Engineer: The target is a 3-keto-disaccharide hydrolase domain-containing protein from Verrucomicrobiota.

Target sequence: MRTRLSALLLGLATLGAADAPKTLSEAPATLLAQTDKLVGADEMTKGSPALAWKIAKGRWERTTLGTSGAELPADKNNAVIRLPVKLESFVLAFDVRLDGAASLAFTINNAKEQLARVIIAPTHVSLRRDDYDGNGPEKAFTLFTQPMSIDAGTWHTVVFEMVGDTVVLTVDGKISGWGSEPAYAKEIRANPGFHIDGTFATVRNVRLWTAKAEPKPTWAEKKGALPRPLEKPRK

Starting nanobody sequence: DVQLQASGGGSVQAGGSLRLSCVASQNKGPIIYMGWYRQVPGSQRERVALIFADVLYYAGSVEGRFTISRDNAKNSIYLQMNNLKPEDSAVYYCRAFTDGIYWGQGTQVTVSS

The predicted pose of the binder on its target:
């Protein structure tokens, strides 16, 4: 058998470097979401097929490592890239490497405002509810934070899940937190994106899946084993 | 693997100029981002200048005096250092970001009062 399949298997063996990613079509492990259909996948590397990313701010460059972003000095604001899609329940996964940036955030919006974000910083990872109504006394606050060292030049995996009123963050397959906001169940979700504070950080292997409206049957048990979400400050 | 070779250091009087060079030994296509760092004994390396794609970044202490540039055909970057001050004395290192992170060997810069 001298087919292209044999060459592909030999090519995978040749690519057998420890850092080679698994197929981007494989759904990540989840705690909350029943992962459904693949919406899109992007290695984020030079020469690989790209999703329809829109650069809102900063300088972004596809490299052999992934897509790196940095603030432009004149912007005096984070570098921002977004994927212009609308979502219901979903799962998003990516790898991130900090190389001098103060942080990388993943964000998900409603039609106008940011709903939630994941923050990856040298000193911690966190999950935050944003001030998505823009007009009221609603303020952003942290749902979950884990102090940890994120060393420059190291890769970390991130999985974000959003189903109904609930969000889940998992970092490196083992550091998980969650939170709930009743208003999330009513919001249209849109334009998942990355914000980079400083110069620079790199993302790769972005995958976006739909999820079923119902959480996994095991979610209630898994939730009980996770840290309780932080509460909105009363004052 | 990429080998980086830095050169162009030396001694100069305050107010003088030096030009550092850093050559990558293997051509794996254009080097998208490279930088210059410096270190005085007992301190950590600090970033002096960085090229990221077509954008240039400088430490505040060298802005307006130093210029980073590159020659993609030679896989090289340069640091033109003008109006040198004694505080600029350090070992200067180049760093490249390609399929990995690579450091050059240092080149000493000494600025006399």
């Amino acid at each position: 058998m001298r087919t292209r399949l044999s060459a592909l298997l030999l090519g995978l063996a040749t690519l057998g470097a420890a850092d080679a990613p698994k197929t981007l079509s494989e759904a990540p492990a989840t705690l909350l979401a029943q992962t459904d259909k693949l919406v899109g996948a992007d290695e984020m590397t030079k020469g690989s097929p790209a999703l329809a990313w829109k650069i809102a701010k900063g300088r972004w460059e596809r490299t052999t490592l992934g897509t790196s972003g940095a603030e432009l000095p004149a912007d005096k604001n984070n570098a921002v890239i977004r994927l212009p899609v609308k979502l219901e329940s979903f799962v998003l996964a990516f790898d991130v490497r900090l190389d001098g940036a103060a942080s990388l955030a993943f964000t998900i919006n409603n039609a106008k405002e940011q709903l939630a974000r994941v923050i990856i910083a040298p000193t911690h990872v966190s999950l935050r509810r944003d001030d998505y109504d823009g007009n009221g006394p609603e303020k952003a606050f942290t749902l979950f934070t884990q102090p940890m060292s994120i060393d420059a030049g190291t890769w970390h995996t991130v999985v974000f899940e959003m189903v109904g009123d609930t969000v889940v963050l998992t970092v490196d397959g083992k550091i998980s937190g969650w939170g709930s906001e009743p208003a999330y169940a009513k919001e249209i979700r849109a334009n998942p994106g990355f914000h980079i504070d400083g110069t620079f950080a790199t993302v790769r292997n972005v995958r976006l899946w739909t999820a079923k409206a119902e959480p996994k049957p095991t979610w209630a048990e898994k939730k009980g084993a996770l840290p309780r979400p932080l509460e909105k400050p009363r004052k | 693997d990429v080998q980086l070779q830095a050169s162009g250091g030396g001694s100069v009087q305050a107010g003088g100029s030096l030009r550092l060079s850093c050559v990558a030994s293997q051509n794996k296509g254009p080097i998208i981002y490279m930088g210059w760092y410096r270190q005085v004994p007992g301190s950590q390396r600090e970033r002096v200048a960085l090229i990221f794609a077509d954008v240039l970044y400088y430490a505040g202490s060298v802005e307006g005096r130093f210029t980073i540039s590159r020659d993609n055909a030679k896989n090289s970057i340069y640091l033109q250092m003008n109006n040198l001050k004694p505080e600029d004395s350090a070992v200067y290192y180049c760093r490249a970001f390609t399929d990995g992170i690579y450091w050059g060997q240092g080149t000493q810069v000494t600025v006399s009062s």

Analyst: Every structure and binding outcome here is a computed prediction, not a measurement.

Engineer: What is the net effect on predicted binding of the first step, Y57N in the binder's CDR2?

Analyst: A net loss. A small amide replaces an aromatic ring, but neither version has a reliable placement on the target, so contacts cannot explain it. The starting sequence remains the working design.

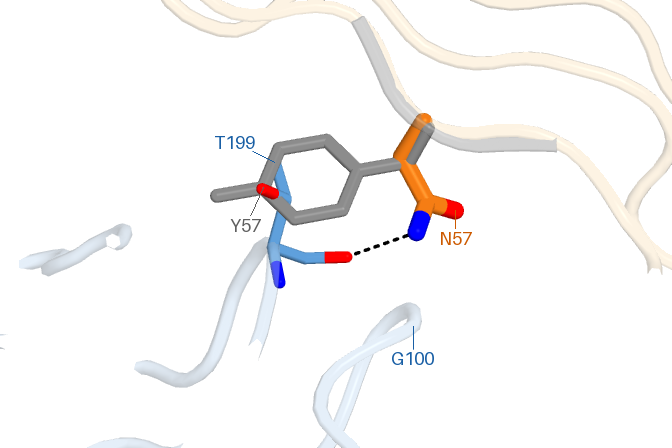
Y57N near target Gly100 and Thr199, with the old binder laid onto the new pose, the old side chain gray, the new one orange and target residues blue. Here and below, any dashes link polar atoms that lie close in one sampled model; the text counts only contacts that most of the models share.

Engineer: Can you tell me whether I32K/V55Y, in CDR1 and CDR2, damages the interface?

Analyst: Yes, binding is predicted to suffer. Aliphatic side chains give way to a positive charge and a bulky ring. The binding mode stays uncertain, and neither substitution can be blamed individually.

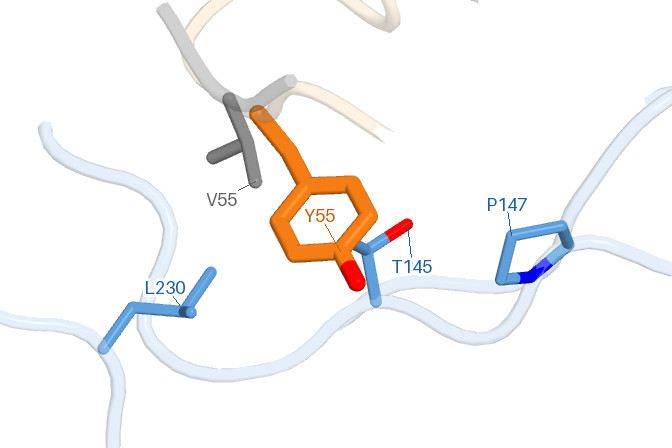
V55Y near target Thr145, Pro147 and Leu230, with the old binder laid onto the new pose.

Engineer: Gain, loss or no change from Y57L?

Analyst: A predicted loss. Leucine keeps this CDR2 position hydrophobic, yet it falls behind tyrosine, as asparagine does. That hints that the ring or its hydroxyl matters, though there are no dependable contacts to confirm it.

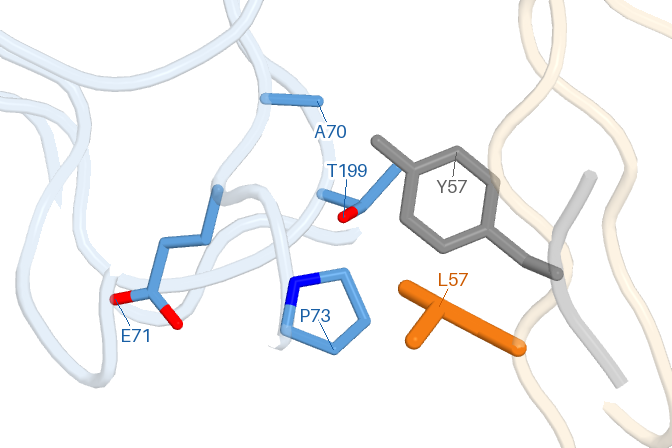
Y57L with target Ala70, Glu71, Pro73 and Thr199.

Engineer: Describe the change in predicted affinity from P30L/F52M/T98S, one substitution in each CDR.

Analyst: Predicted affinity falls. The binder gives up a rigid proline, an aromatic ring and a threonine methyl group together. It still docks nowhere convincingly, so the cause is unresolved.

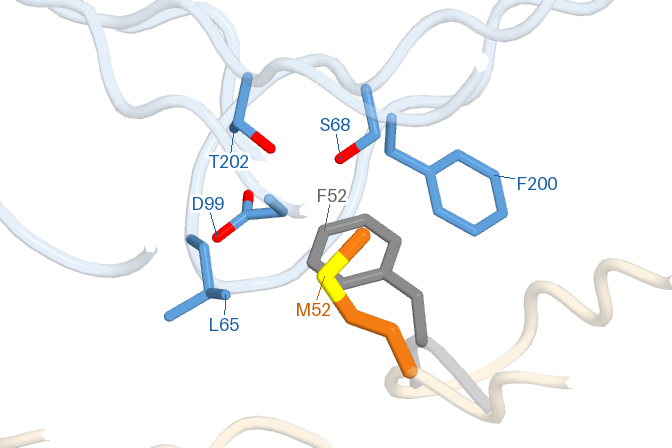
F52M near target Leu65, Ser68 and Phe200, with the old binder laid onto the new pose.

Engineer: How does Y33N/A53Q/D99Y stack up against the working design?

Analyst: Behind it on predicted binding. CDR1 loses a ring, CDR2 gains an amide and CDR3 trades an acid for a ring. Neither design offers trustworthy contacts to interpret.

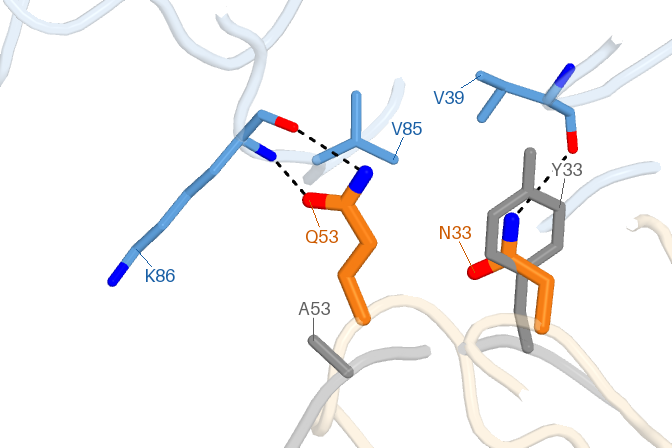
Y33N/A53Q near target Val39, Val85 and Lys86, with the old binder laid onto the new pose.

Engineer: What is the net effect of Y33R/A53Y/D99S, at those same positions?

Analyst: A net loss in predicted binding. The loops become more positive and binder position 53 much larger, but no clear binding mode emerges to explain the result. The working design is still the starting sequence.

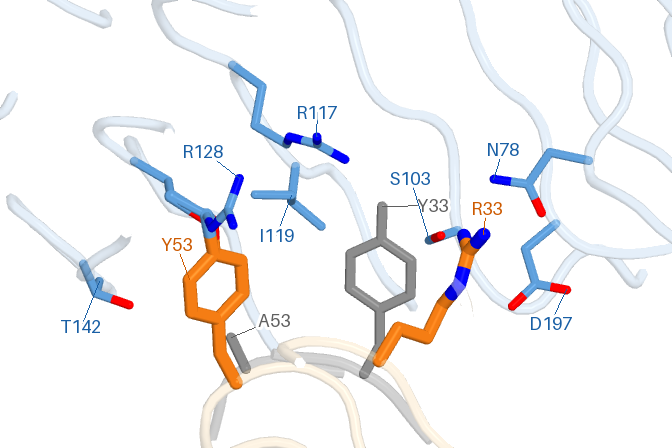
Y33R/A53Y near target Arg117, Ile119 and Asp197, with the old binder laid onto the new pose.

Engineer: Does P30N/L56A/I101S damage the interface?

Analyst: No, predicted binding roughly holds, and the binder now has a definite placement. In CDR1, Asn30 hydrogen-bonds to target Thr64. In CDR2, Ala56 grazes target Pro73, while Ser101 in CDR3 has no lasting partner. These contacts bring no clear advantage, so the substitutions are not kept.

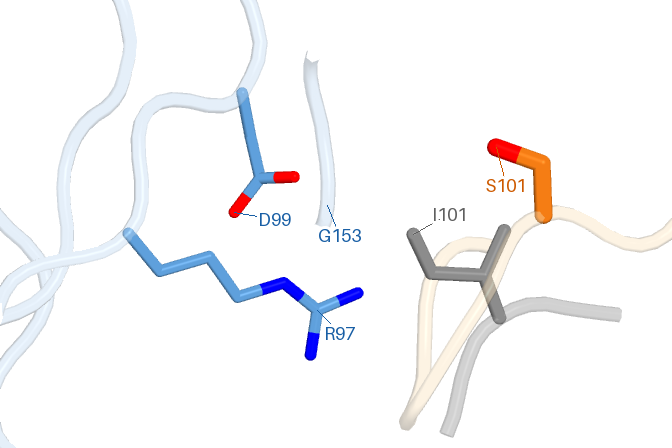
I101S with target Arg97, Asp99 and Gly153.

Engineer: Gain, loss or no change from G29D/I32N, both in CDR1?

Analyst: A predicted gain, and this becomes the working design. Unlike the starting binder, it settles onto the target. However, binder Asp29 makes no persistent contact and Asn32 only brushes target Glu61, so direct contacts explain little. The more polar pair may alter the loop's preferred shape, but their contributions cannot be separated.

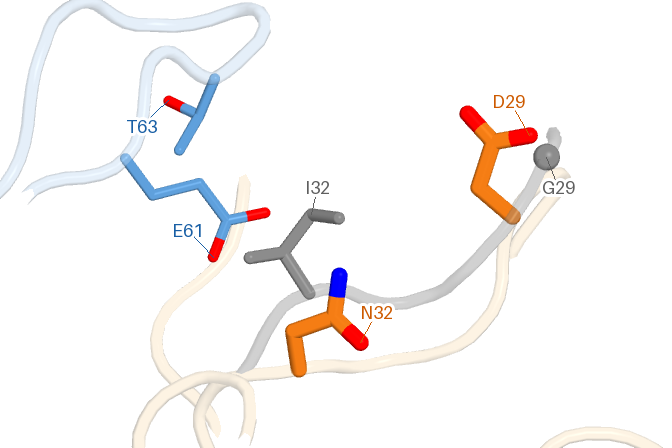
G29D/I32N with target Glu61 and Thr63.

Engineer: Describe the change in predicted affinity from Y33F/L56A/T98G.

Analyst: Predicted affinity rises sharply, and all three substitutions join the working design. In CDR1, Tyr33 hydrogen-bonds to target Glu61 and rests against target Thr63 and Phe200. Lacking the hydroxyl, Phe33 loses that bond but keeps the packing and adds target Ser68. Position 56 in CDR2 has no stable contact before or after.

In CDR3, Thr98 only skims target Leu65 and Arg97, whereas Gly98 hydrogen-bonds through its backbone to that arginine, as binder Asp99 now does too. Binder Asn32 also settles against target Thr63, and binder Ala53 against target Glu61. Smaller side chains and glycine's flexibility may let the loops sit closer, though no single substitution can take the credit.

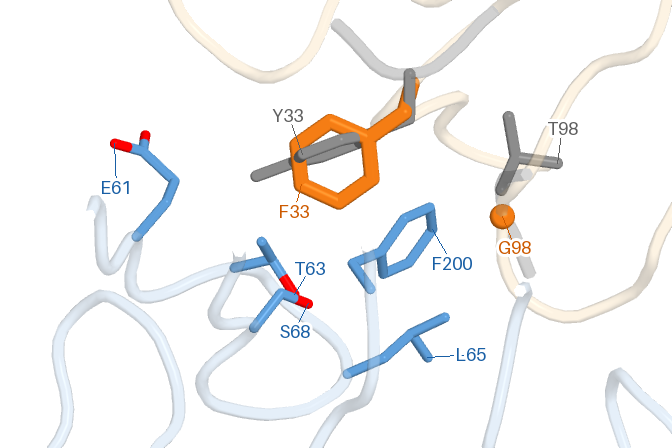
Y33F/T98G with target Glu61, Thr63, Leu65, Ser68 and Phe200.

Engineer: How does N32I/F33Y/F97L stack up against this working design?

Analyst: Far behind it on predicted binding. Binder Ile32 keeps target Thr63 and adds Leu65. Binder Tyr33 stays on target Phe200 but exchanges Thr63 and Ser68 for target Asp99. In CDR3, Phe97 lies against target Asp99 and Phe200, while Leu97 leaves that ring for target Arg97.

New contacts appear, including a salt bridge from binder Arg95 to target Asp99, but binder Phe52 loses target Gly69 and binder Asp99 loses its backbone bond to target Arg97. The interface seems to shift, and the new polar contacts apparently do not compensate.

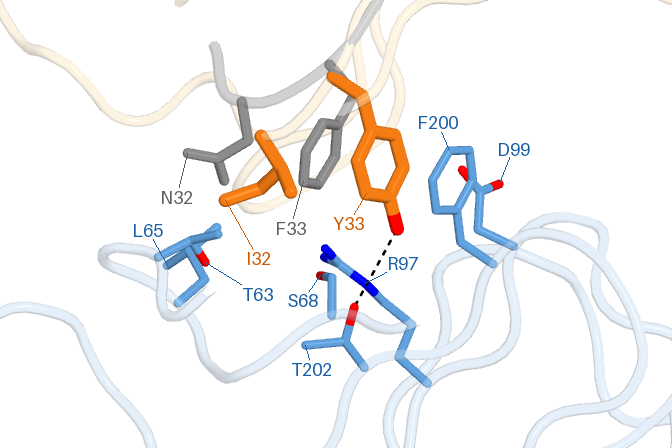
N32I/F33Y with target Thr63, Leu65, Ser68, Asp99 and Phe200.

Engineer: What is the net effect of altering the working design with F33W/F52V/V55I?

Analyst: A large net loss in predicted binding, with no reliable placement left. In the working design, CDR2's Phe52 lies across target Arg59, Ser68, Gly69, Ala70 and Phe200, and binder Val55 meets target Arg59 and Leu72. Valine may be too small to replace that ring, and tryptophan too large for Phe33's space, but this step isolates neither effect.

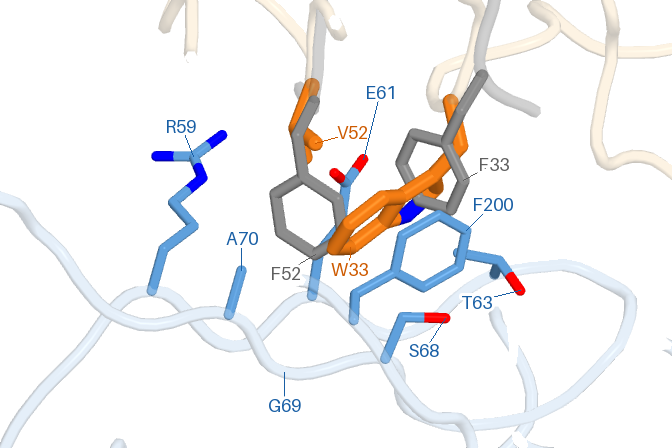
F33W/F52V with target Arg59, Thr63, Ser68, Gly69, Ala70 and Phe200.

Engineer: Can you tell me whether Y57A damages the interface?

Analyst: Yes, predicted binding suffers badly. Binder Tyr57 hydrogen-bonds to the backbone of target Glu71 and nestles against that residue, Pro73 and Thr199. With alanine, the binder no longer docks convincingly. Since asparagine and leucine also fall short in the starting design, this site probably favors a large ring combined with a hydrogen-bonding group.

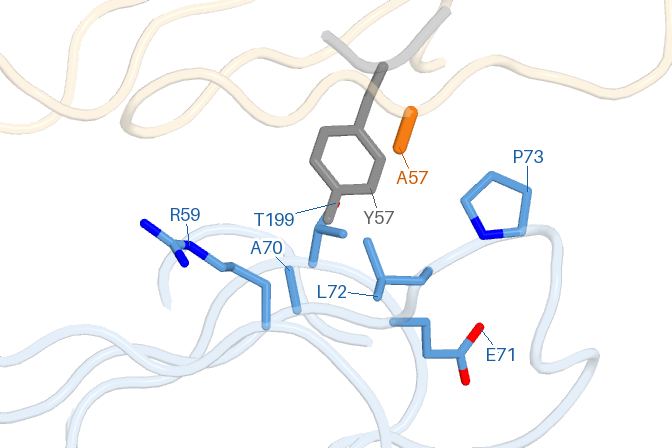
Y57A with target Glu71, Pro73 and Thr199.

Engineer: Gain, loss or no change from G98D/I101R in CDR3?

Analyst: A predicted loss. Binder Gly98's backbone bond to target Arg97 gives way to a glancing contact between Asp98 and target Leu65. Binder Ile101 sits against target Ala152 and Gly153, whereas Arg101 scarcely reaches the alanine, perhaps because a charged group suits that small nonpolar patch poorly. Binder Arg47 gains a hydrogen bond to target Asp99's backbone, but binder Arg95 now approaches target Arg97, where their positive charges may repel.

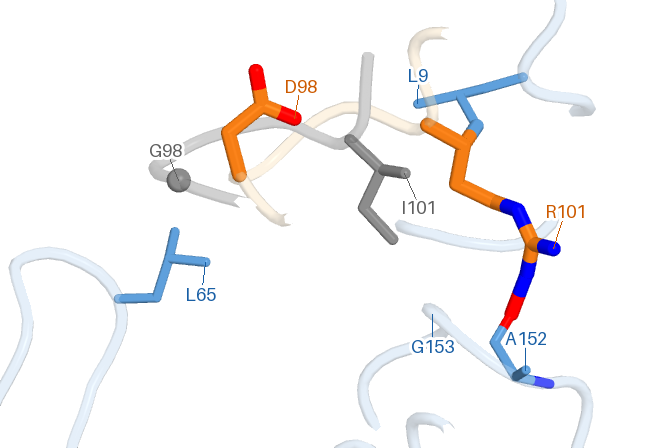
G98D/I101R near target Leu65, Ala152 and Gly153, with the old binder laid onto the new pose.

Engineer: Describe the change in predicted affinity from F33Y/F97R.

Analyst: Predicted affinity falls steeply, and the binding mode becomes uncertain. Binder Phe33 and Phe97 both lean on target Phe200, so adding a hydroxyl and a charge plausibly disrupts an aromatic cluster. Both steps containing F33Y also replace Phe97, so the blame cannot be divided.

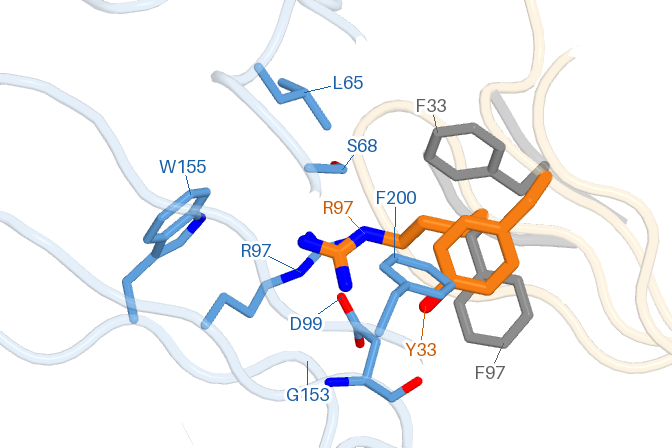
F33Y/F97R near target Arg97, Asp99 and Phe200, with the variant laid onto the earlier design's pose.

Engineer: How does P30H/Y57H compare with the working design?

Analyst: Far behind it on predicted binding, and without a dependable placement. Binder Pro30 only grazes target Thr64, though its rigidity could shape CDR1. Histidine at binder position 57 is aromatic but shorter than tyrosine, and may not reach target Glu71's backbone. That fits the other replacements there, although P30H could contribute.

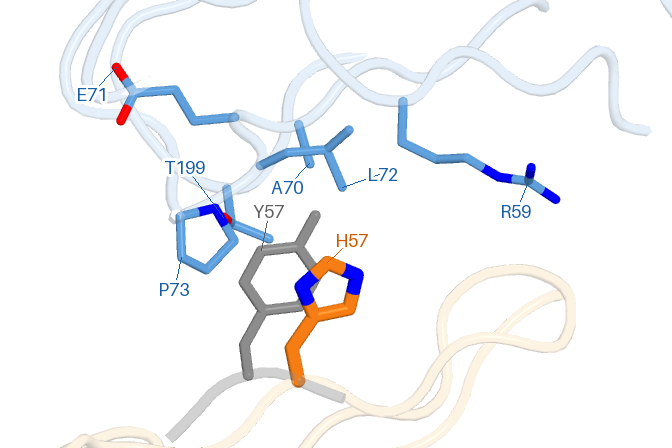
Y57H with target Glu71, Pro73 and Thr199.

Engineer: What is the net effect of D54N in CDR2?

Analyst: A net loss in predicted binding. Binder Asp54 forms a salt bridge with target Arg59, while Asn54 has no lasting partner, and neighboring Val55 also loses contact with that arginine. Asparagine is nearly the same size but neutral, which points to the negative charge as the useful feature.

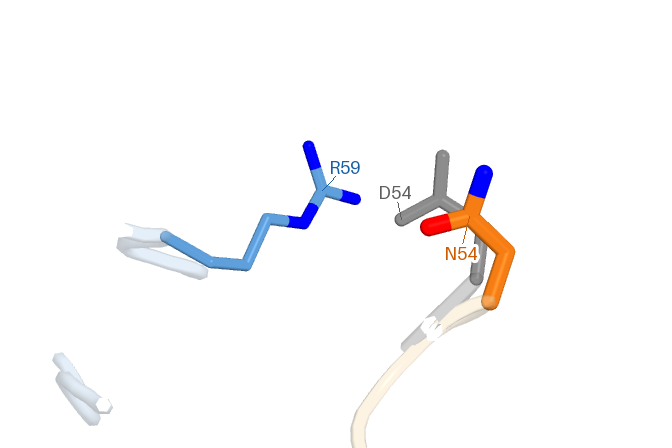
D54N with target Arg59.

Engineer: Does D99E in the binder's CDR3 damage the interface?

Analyst: No, it is predicted to benefit binding, and it enters the working design. Like Asp99, binder Glu99 rests against target Leu65 and hydrogen-bonds through its backbone to target Arg97. The unchanged contacts do not explain the gain, though the extra methylene might improve packing or give the acid more freedom.

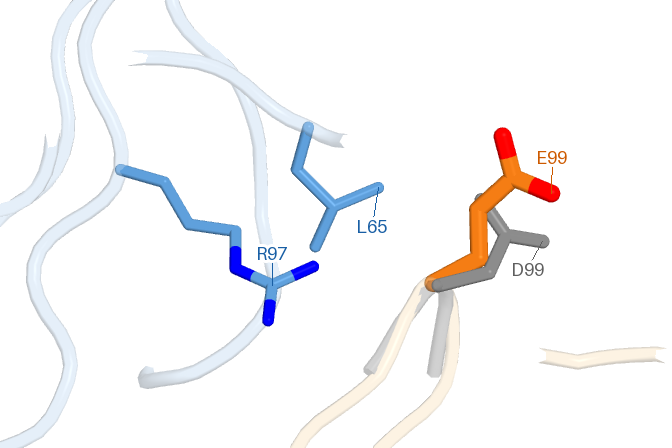
D99E with target Leu65 and Arg97.

Engineer: Which design is best overall?

Analyst: The one carrying G29D/I32N/Y33F/L56A/T98G/D99E. Its predicted binding is far better than the starting design's, and its interface is confidently modelled.

Final sequence: DVQLQASGGGSVQAGGSLRLSCVASQNKDPINFMGWYRQVPGSQRERVALIFADVAYYAGSVEGRFTISRDNAKNSIYLQMNNLKPEDSAVYYCRAFGEGIYWGQGTQVTVSS

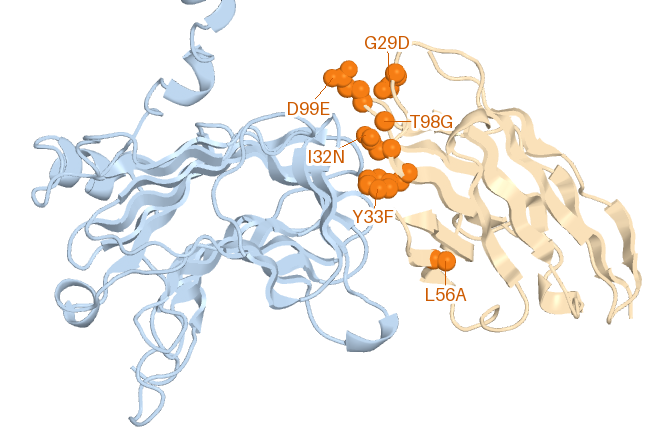
The whole final complex, with the target pale blue, the binder pale orange and side chains that differ from the start as orange spheres.

Engineer: What does this target want from a binder?

Analyst: The predictions favor a hydrophobic cluster around target Phe200, built from binder Phe33, Leu50, Phe52 and Phe97. Single substitutions give the clearest support for tyrosine at binder position 57, against target Glu71, Pro73 and Thr199, for an acid at 54 facing target Arg59, and for glutamate over aspartate at 99.

Combined substitutions suggest glycine at binder position 98, where the CDR3 backbone bonds to target Arg97, and aliphatic side chains at 55, by target Leu72, and 101, by target Ala152. Binder Asn32 and Ala53 add packing, and framework Arg47 bonds to target Thr199's backbone.

The predictions disfavor replacing binder Tyr57 or neutralizing Asp54. With less certainty about individual causes, they also disfavor resizing the binder's clustered phenylalanines, making them more polar, or putting charges at its positions 98 and 101.